# Reading a minibinder interface on the bS18 N-acetyltransferase

The starting design is a 64-residue minibinder that lays three strands and two helices against the [ribosomal protein bS18]-alanine N-acetyltransferase from Gammaproteobacteria. All structures and binding effects here are model predictions, and none is an experimental finding.

Target sequence: MSAVLETPVPVFRPMTDADLDQIIQIENSAYTHPWTEMIFLDCLRVGYSCWIMEVDETIIAYGVMSVVAGECHLLNLCVKPDQQNSGYGSLLLEHLLILAREHKANIAFLEVRPSNHVALHLYQQAGFDEVGMRRNYYPAVIGREDAIILARHLA

Starting design: MISRENLKLRFIHEFPNGYLLFRVELDDGREFFVPIPAKIVDSLSEDELYDFVIKRLNKVLEYD

Predicted complex (target, then binder):
């Protein structure tokens, strides 16, 4: 078998509740204030677009978005900490935006912590621009942290 | 076990970083998307591309 046939590449697939044990392990390792399992279950129940990025048998990233009334809201995008800076976040993000366009979204919005420099860089490289701020939106170790609102036109 | 007969493979989109996105639809209705570097796709015959995708999907589905 040629070396080309052995090259690992990711697979994107829909999230199911069977994935949540692995997802919660990644979520807890990636964030100081992670989503709970109940939040992921609620997203699946309401029918948000929830996607897994898998290499071989391992979940390495996941994303959750809602698309309603011509707007995509990217609610969570997470890459396993030891896989960050491998380009996987941008691949998953572009996949979600393709799906958002298929669902008739003209614009994508997200919120991000100013302290999350990795995510800010990712979104800026993907063509998102700052369009606002929500004061004291996120919990923090001391007090609360603002949210930067980013947007990208999809049409 | 997934075989070529049970799978539809369709090119969807080229990503800015040189990956080509393929949609994979199984006979049972499950759907997968596989981003593959364009250099790899260009180096493979159609049969080899199917084998490449099937091998990865079998690993994801944990078939024995």

The binder's third strand runs beside the target's first, with a backbone hydrogen bond from binder Phe33 to target Phe12. On one side, the binder's first two strands cover the target helix bearing Leu91, His95 and Ile98. On the other, its helices meet the target's N-terminal stretch from Val4 to Val11 and an acidic patch around Asp56. Each design below is made from, and compared with, the best so far, called the incumbent.

## F52Y

Is F52Y predicted to hurt binding? Yes, severely. Binder Phe52, in the second helix, rests against target Val4, Leu5 and Val9, whereas the tyrosine design cannot be placed reliably on the target. The added hydroxyl probably fits poorly among these greasy side chains, which offer it no hydrogen bond.

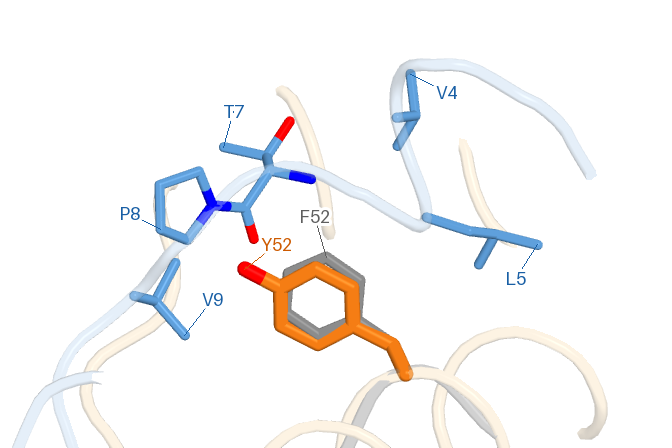
F52Y, laid onto the earlier design's pose near target Val4, Leu5 and Val9, with the old side chain gray, the new one orange and target residues blue. Only one of the repeated predictions is pictured each time, with dashes for its possible hydrogen bonds; the description keeps to bonds found in a majority of the models.

## V60A

Is V60A expected to be harmful or helpful to the complex? Very harmful. Binder Val60, further along the second helix, touches target Val11 and Glu54. With alanine, no dependable binding arrangement emerges. Trimming the branched side chain to a methyl group likely leaves a gap beside target Val11.

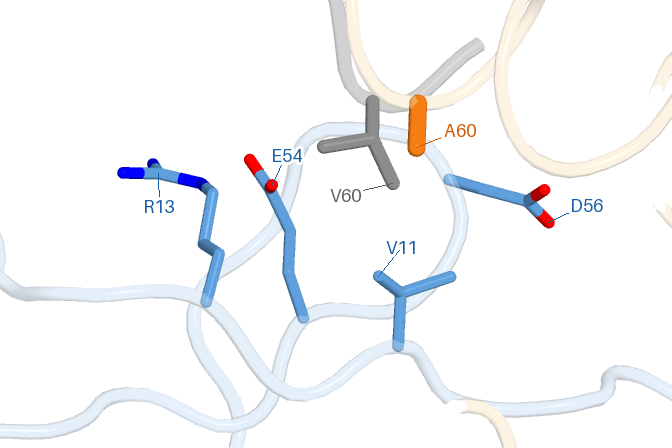
V60A beside target Val11, Arg13, Glu54 and Asp56.

## N17Q

Can N17Q be regarded as beneficial for predicted engagement of the target? Yes, it is beneficial. Binder Asn17, in the loop between the first two strands, only grazes target Ser90 and Leu91. Glutamine hydrogen-bonds to Ser90, including its backbone, and lies against Leu91. Nearby, binder Phe15 gains contact with target Phe12, and binder Pro16 with target Glu94.

An extra methylene seems to bring the same amide within reach of the target helix. This design becomes the incumbent, and Gln17 is carried forward.

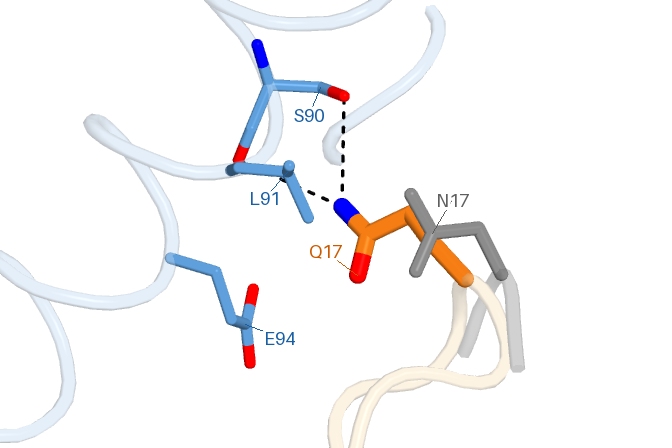
N17Q near target Ser90, Leu91 and Glu94.

## F32Y + L57Y

Where does F32Y + L57Y stand relative to the incumbent in predicted binding? Far behind. Binder Phe32, in the third strand, contacts target Val11 and Arg13, and binder Leu57, in the second helix, meets the same valine. The double-tyrosine design finds no convincing fit. Added bulk and polarity may crowd this nonpolar spot, though neither substitution can be blamed individually.

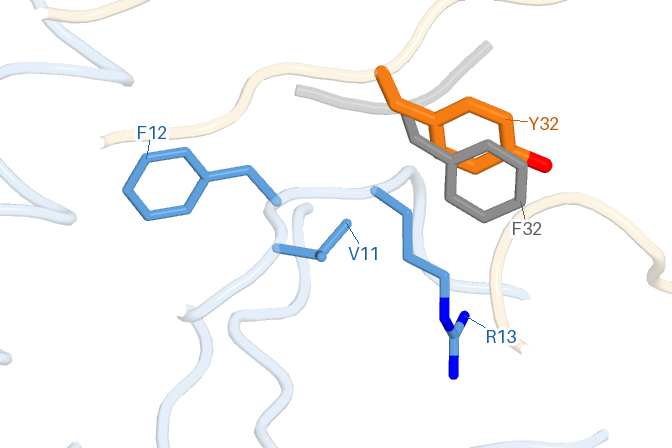
F32Y with target Val11, Phe12 and Arg13.

## P35L

Is P35L predicted to be the better binder? No, it is predicted to be worse. Binder Pro35, in the third strand, sits against target Pro10 and Phe12. Leucine keeps these contacts, reaches target Leu91 and, having the backbone NH that proline lacks, can hydrogen-bond to the backbone of Pro10. Binder Phe52 also picks up target Val4.

However, binder Phe15 loses target Phe12, binder Val34 loses target Val11, and binder Gln17 loses its bond to the target Ser90 backbone. Proline may hold the strand in a shape that serves its neighbors better, so a local gain can come at a wider cost.

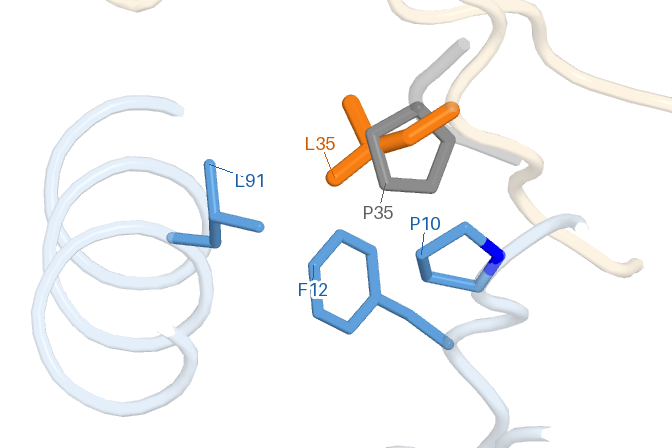
P35L beside target Pro10, Phe12 and Leu91.

## F15Y

Does F15Y hurt modelled binding? Yes, it does. Binder Phe15, in the first strand, touches target Phe12, Leu91, Glu94, His95 and Ile98. Tyrosine keeps the helix contacts but no longer reaches Phe12, and its hydroxyl gains no hydrogen bond to the target. The site appears to favor a purely nonpolar ring.

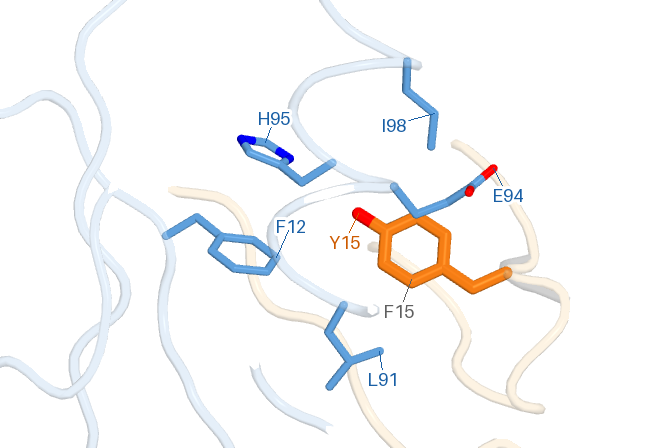
F15Y among target Phe12, Leu91, Glu94, His95 and Ile98.

## Y19N + F32M

Is Y19N + F32M harmful or helpful to the predicted complex? Strongly harmful. Binder Tyr19, in the second strand, covers target Leu91, while binder Phe32 covers target Val11 and Arg13. After both substitutions, the binder's position is uncertain. Replacing broad rings with a short amide and a flexible chain plausibly weakens packing on both sides of the strand pairing, but their separate effects are unknown.

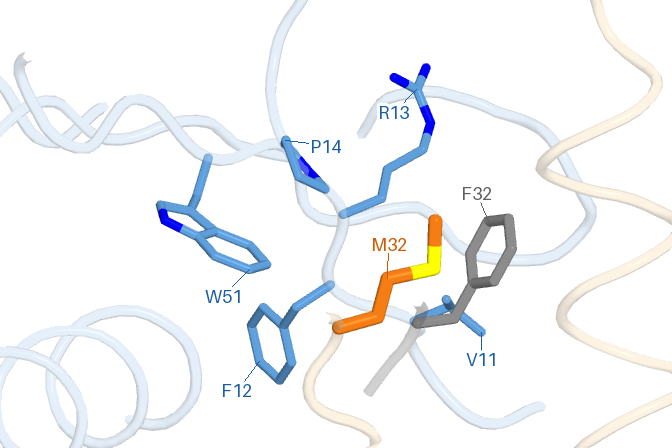
F32M near target Val11, Phe12, Arg13, Pro14 and Trp51.

## F15G

Can F15G be considered beneficial for computed engagement of the target? No, it is detrimental. The ring of binder Phe15 spans target Phe12 and the neighboring helix, whereas glycine makes no lasting contact. Binder Gln17 also loses target Leu91 and its bond to the target Ser90 backbone, and binder Lys59 no longer packs against target Asp56.

Binder Pro16, Arg23 and Phe33 gain interactions with target Leu91, Glu102 and Leu99, respectively. These apparently cannot make up for the missing ring and the flexibility that glycine brings to a strand.

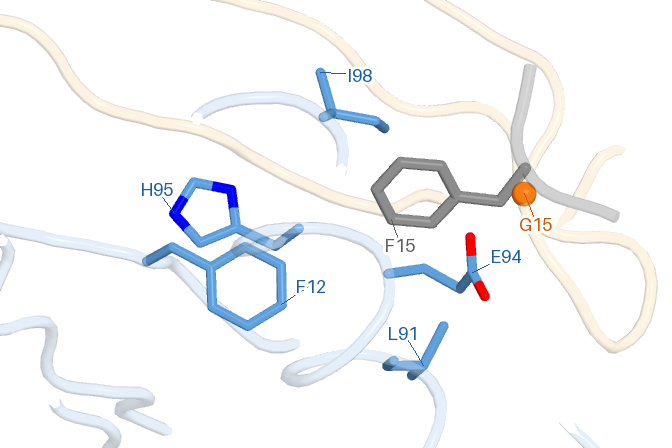
F15G with target Phe12, Leu91, Glu94, His95 and Ile98.

## I40V + F52H

How does I40V + F52H compare with the incumbent in predicted binding? It falls far behind. Binder Ile40, in the first helix, contacts target Val4 and Thr7, and binder Phe52 contacts target Leu5 and Val9. The new design has no trustworthy placement. As with F52Y, a more polar ring may be unwelcome in this hydrophobic cluster, although the shorter side chain at binder position 40 could also contribute.

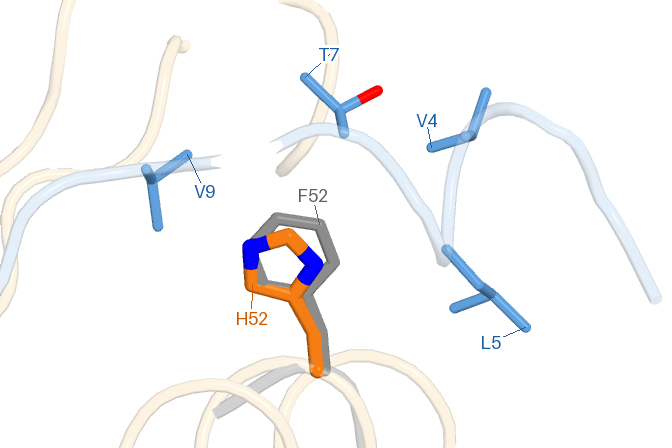
F52H, laid onto the earlier design's pose near target Val4, Leu5, Thr7 and Val9.

## Q17M

Is Q17M predicted to make the better binder? No, a much worse one. Binder Gln17 hydrogen-bonds to target Ser90 and leans on target Leu91, but the methionine design cannot be positioned with confidence. Methionine has similar reach and no amide. Taken with the shorter asparagine, this suggests that the position benefits from both length and hydrogen bonding.

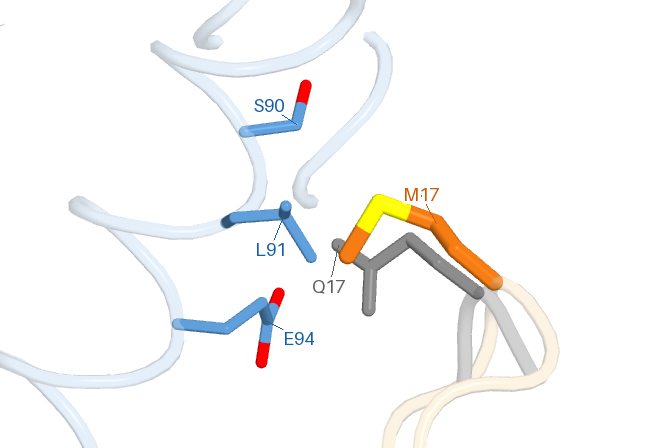
Q17M near target Ser90, Leu91 and Glu94.

## L44M + Y63R

Is L44M + Y63R expected to hurt binding? Yes, it hurts. Binder Leu44, in the loop between the helices, just brushes target Val4 and Leu5, and methionine settles against Leu5. At the end of the binder's second helix, Arg63 contacts target Glu57 as Tyr63 does, but forms no salt bridge despite the opposite charges. The contacts do not explain the decline.

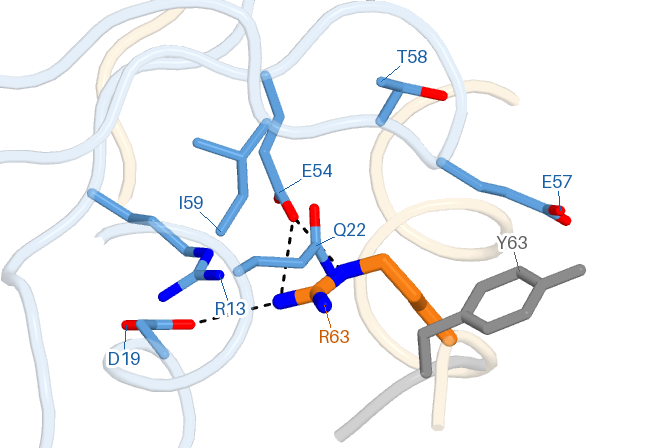
Y63R near target Arg13, Glu54, Glu57 and Thr58.

## K59Y

Is K59Y predicted to be harmful or helpful to the complex? Harmful. Binder Lys59, in the second helix, lies against target Asp56 and forms a salt bridge with it. Tyrosine gives up both interactions and rests on target Glu57 instead. Across the interface, binder Gln17 loses its bond to the target Ser90 backbone. A neutral ring is probably a poor replacement for a positive charge facing this acidic loop.

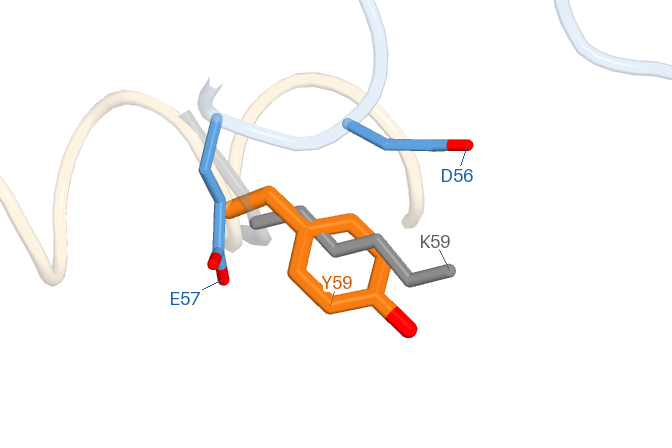
K59Y beside target Asp56 and Glu57.

## R56H + K59R

Can R56H + K59R be regarded as beneficial in the model? No, it is highly detrimental to predicted binding. Binder Arg56, in the second helix, hydrogen-bonds to the backbone of target Leu5 and Thr7 and lies along target Val9, while binder Lys59 pairs with target Asp56. The altered binder has no reliable docking position.

Histidine is probably too short to replace arginine's backbone bonds. K59R preserves the charge, but it changes the shape and may share responsibility.

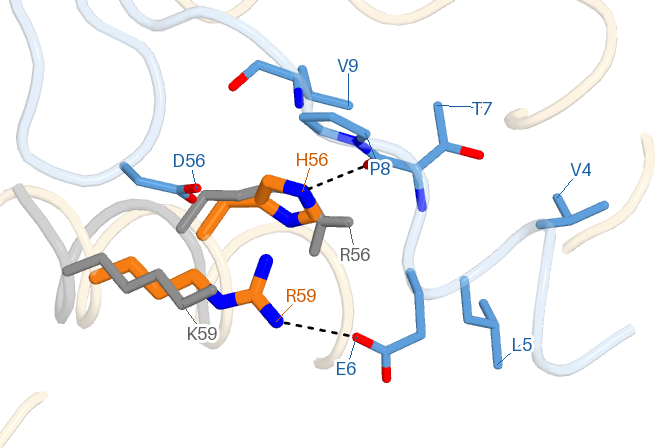
R56H + K59R with target Leu5, Thr7, Val9 and Asp56.

## F32L + Y63L

Where does F32L + Y63L stand against the incumbent in modelled binding? Behind it. Binder Leu32 retains the contacts of Phe32 with target Val11 and Arg13, but binder Leu63 loses the hold that Tyr63 has on target Glu57. Binder Val34 slips off target Val11, and binder Phe52 trades target Leu5 for Val4. Smaller side chains may loosen the fit, though the cost cannot be divided between them.

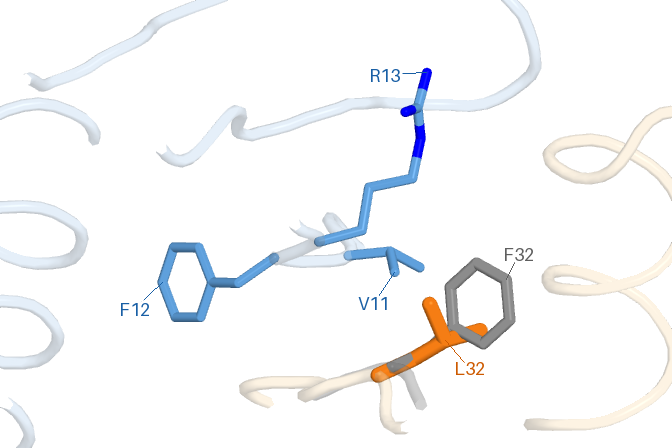
F32L beside target Val11, Phe12 and Arg13.

## F15K + Q17W

Is F15K + Q17W predicted to be the better binder? No, it is predicted to be far worse. Binder Phe15 covers a largely nonpolar patch including target Leu91 and Ile98, and binder Gln17 bonds to target Ser90. No credible arrangement is found with lysine and tryptophan. Putting a charge on that patch and replacing the amide with a bulky ring could each be costly, consistent with the single substitutions at these positions.

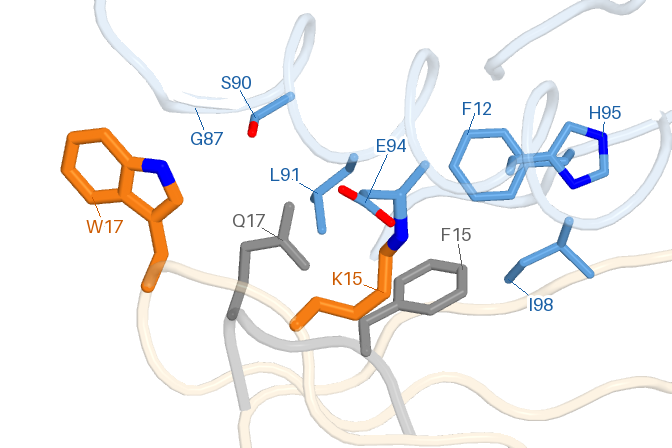
F15K + Q17W near target Phe12, Ser90, Leu91, Glu94, His95 and Ile98.

## L21Y + S43K

Does L21Y + S43K hurt predicted binding? No, it helps greatly. Binder Leu21, in the second strand, touches only target Phe12. Tyrosine keeps that contact, extends to target His95 and Ile98, and hydrogen-bonds to His95. In the binder's first helix, Ser43 scarcely reaches target Val4, whereas Lys43 lies against target Met1.

Binder Phe15 gives up target Phe12 and His95, both now met by Tyr21. The tyrosine plausibly fills this space better while finding a partner for its hydroxyl, but the gain belongs to the pair of substitutions. Both are carried forward.

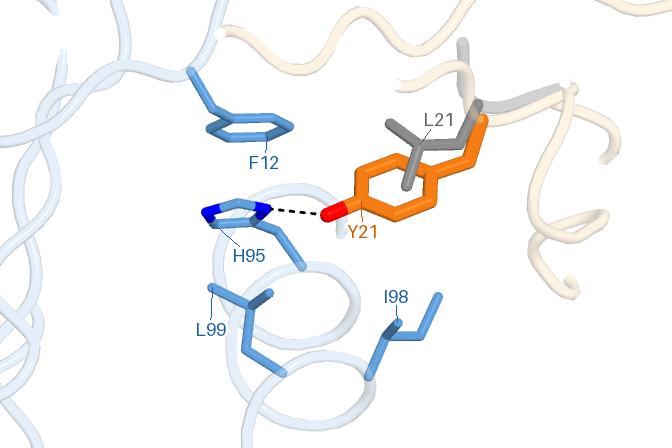
L21Y among target Phe12, His95, Ile98 and Leu99.

## What this target wants from a binder

The best design overall is N17Q + L21Y + S43K, predicted to bind far better than the start, with a confidently modelled interface.

Final design: MISRENLKLRFIHEFPQGYLYFRVELDDGREFFVPIPAKIVDKLSEDELYDFVIKRLNKVLEYD

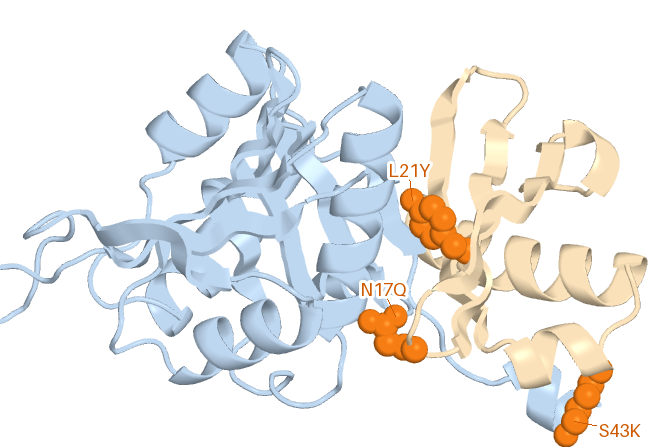
The whole final complex, with the target pale blue, the binder pale orange and the side chains that differ from the start as orange spheres.

Against the target helix, the predictions favor phenylalanine at binder position 15 and a long amide at 17, within reach of target Ser90. They also favor Tyr21, bonding to target His95, together with Lys43 near target Met1.

Along the target's first strand, the favored binder keeps the backbone pairing of Phe33, the rigid Pro35 and the branched Val60. Binder Tyr19, Phe32 and Leu57 add packing, though they are changed only in combinations. Toward the target's N-terminus, the predictions prefer nonpolar Phe52, with Arg56 reaching the target backbone. At the acidic loop they prefer binder Lys59, accompanied by Tyr63, which hydrogen-bonds to target Glu57 in the final design.

The predictions disfavor polar groups without partners in hydrophobic patches, smaller side chains at well-packed positions, and losing the amide at binder position 17 or the charge at 59. A new contact is worth having only if the rest of the modelled interface does not pay more for it.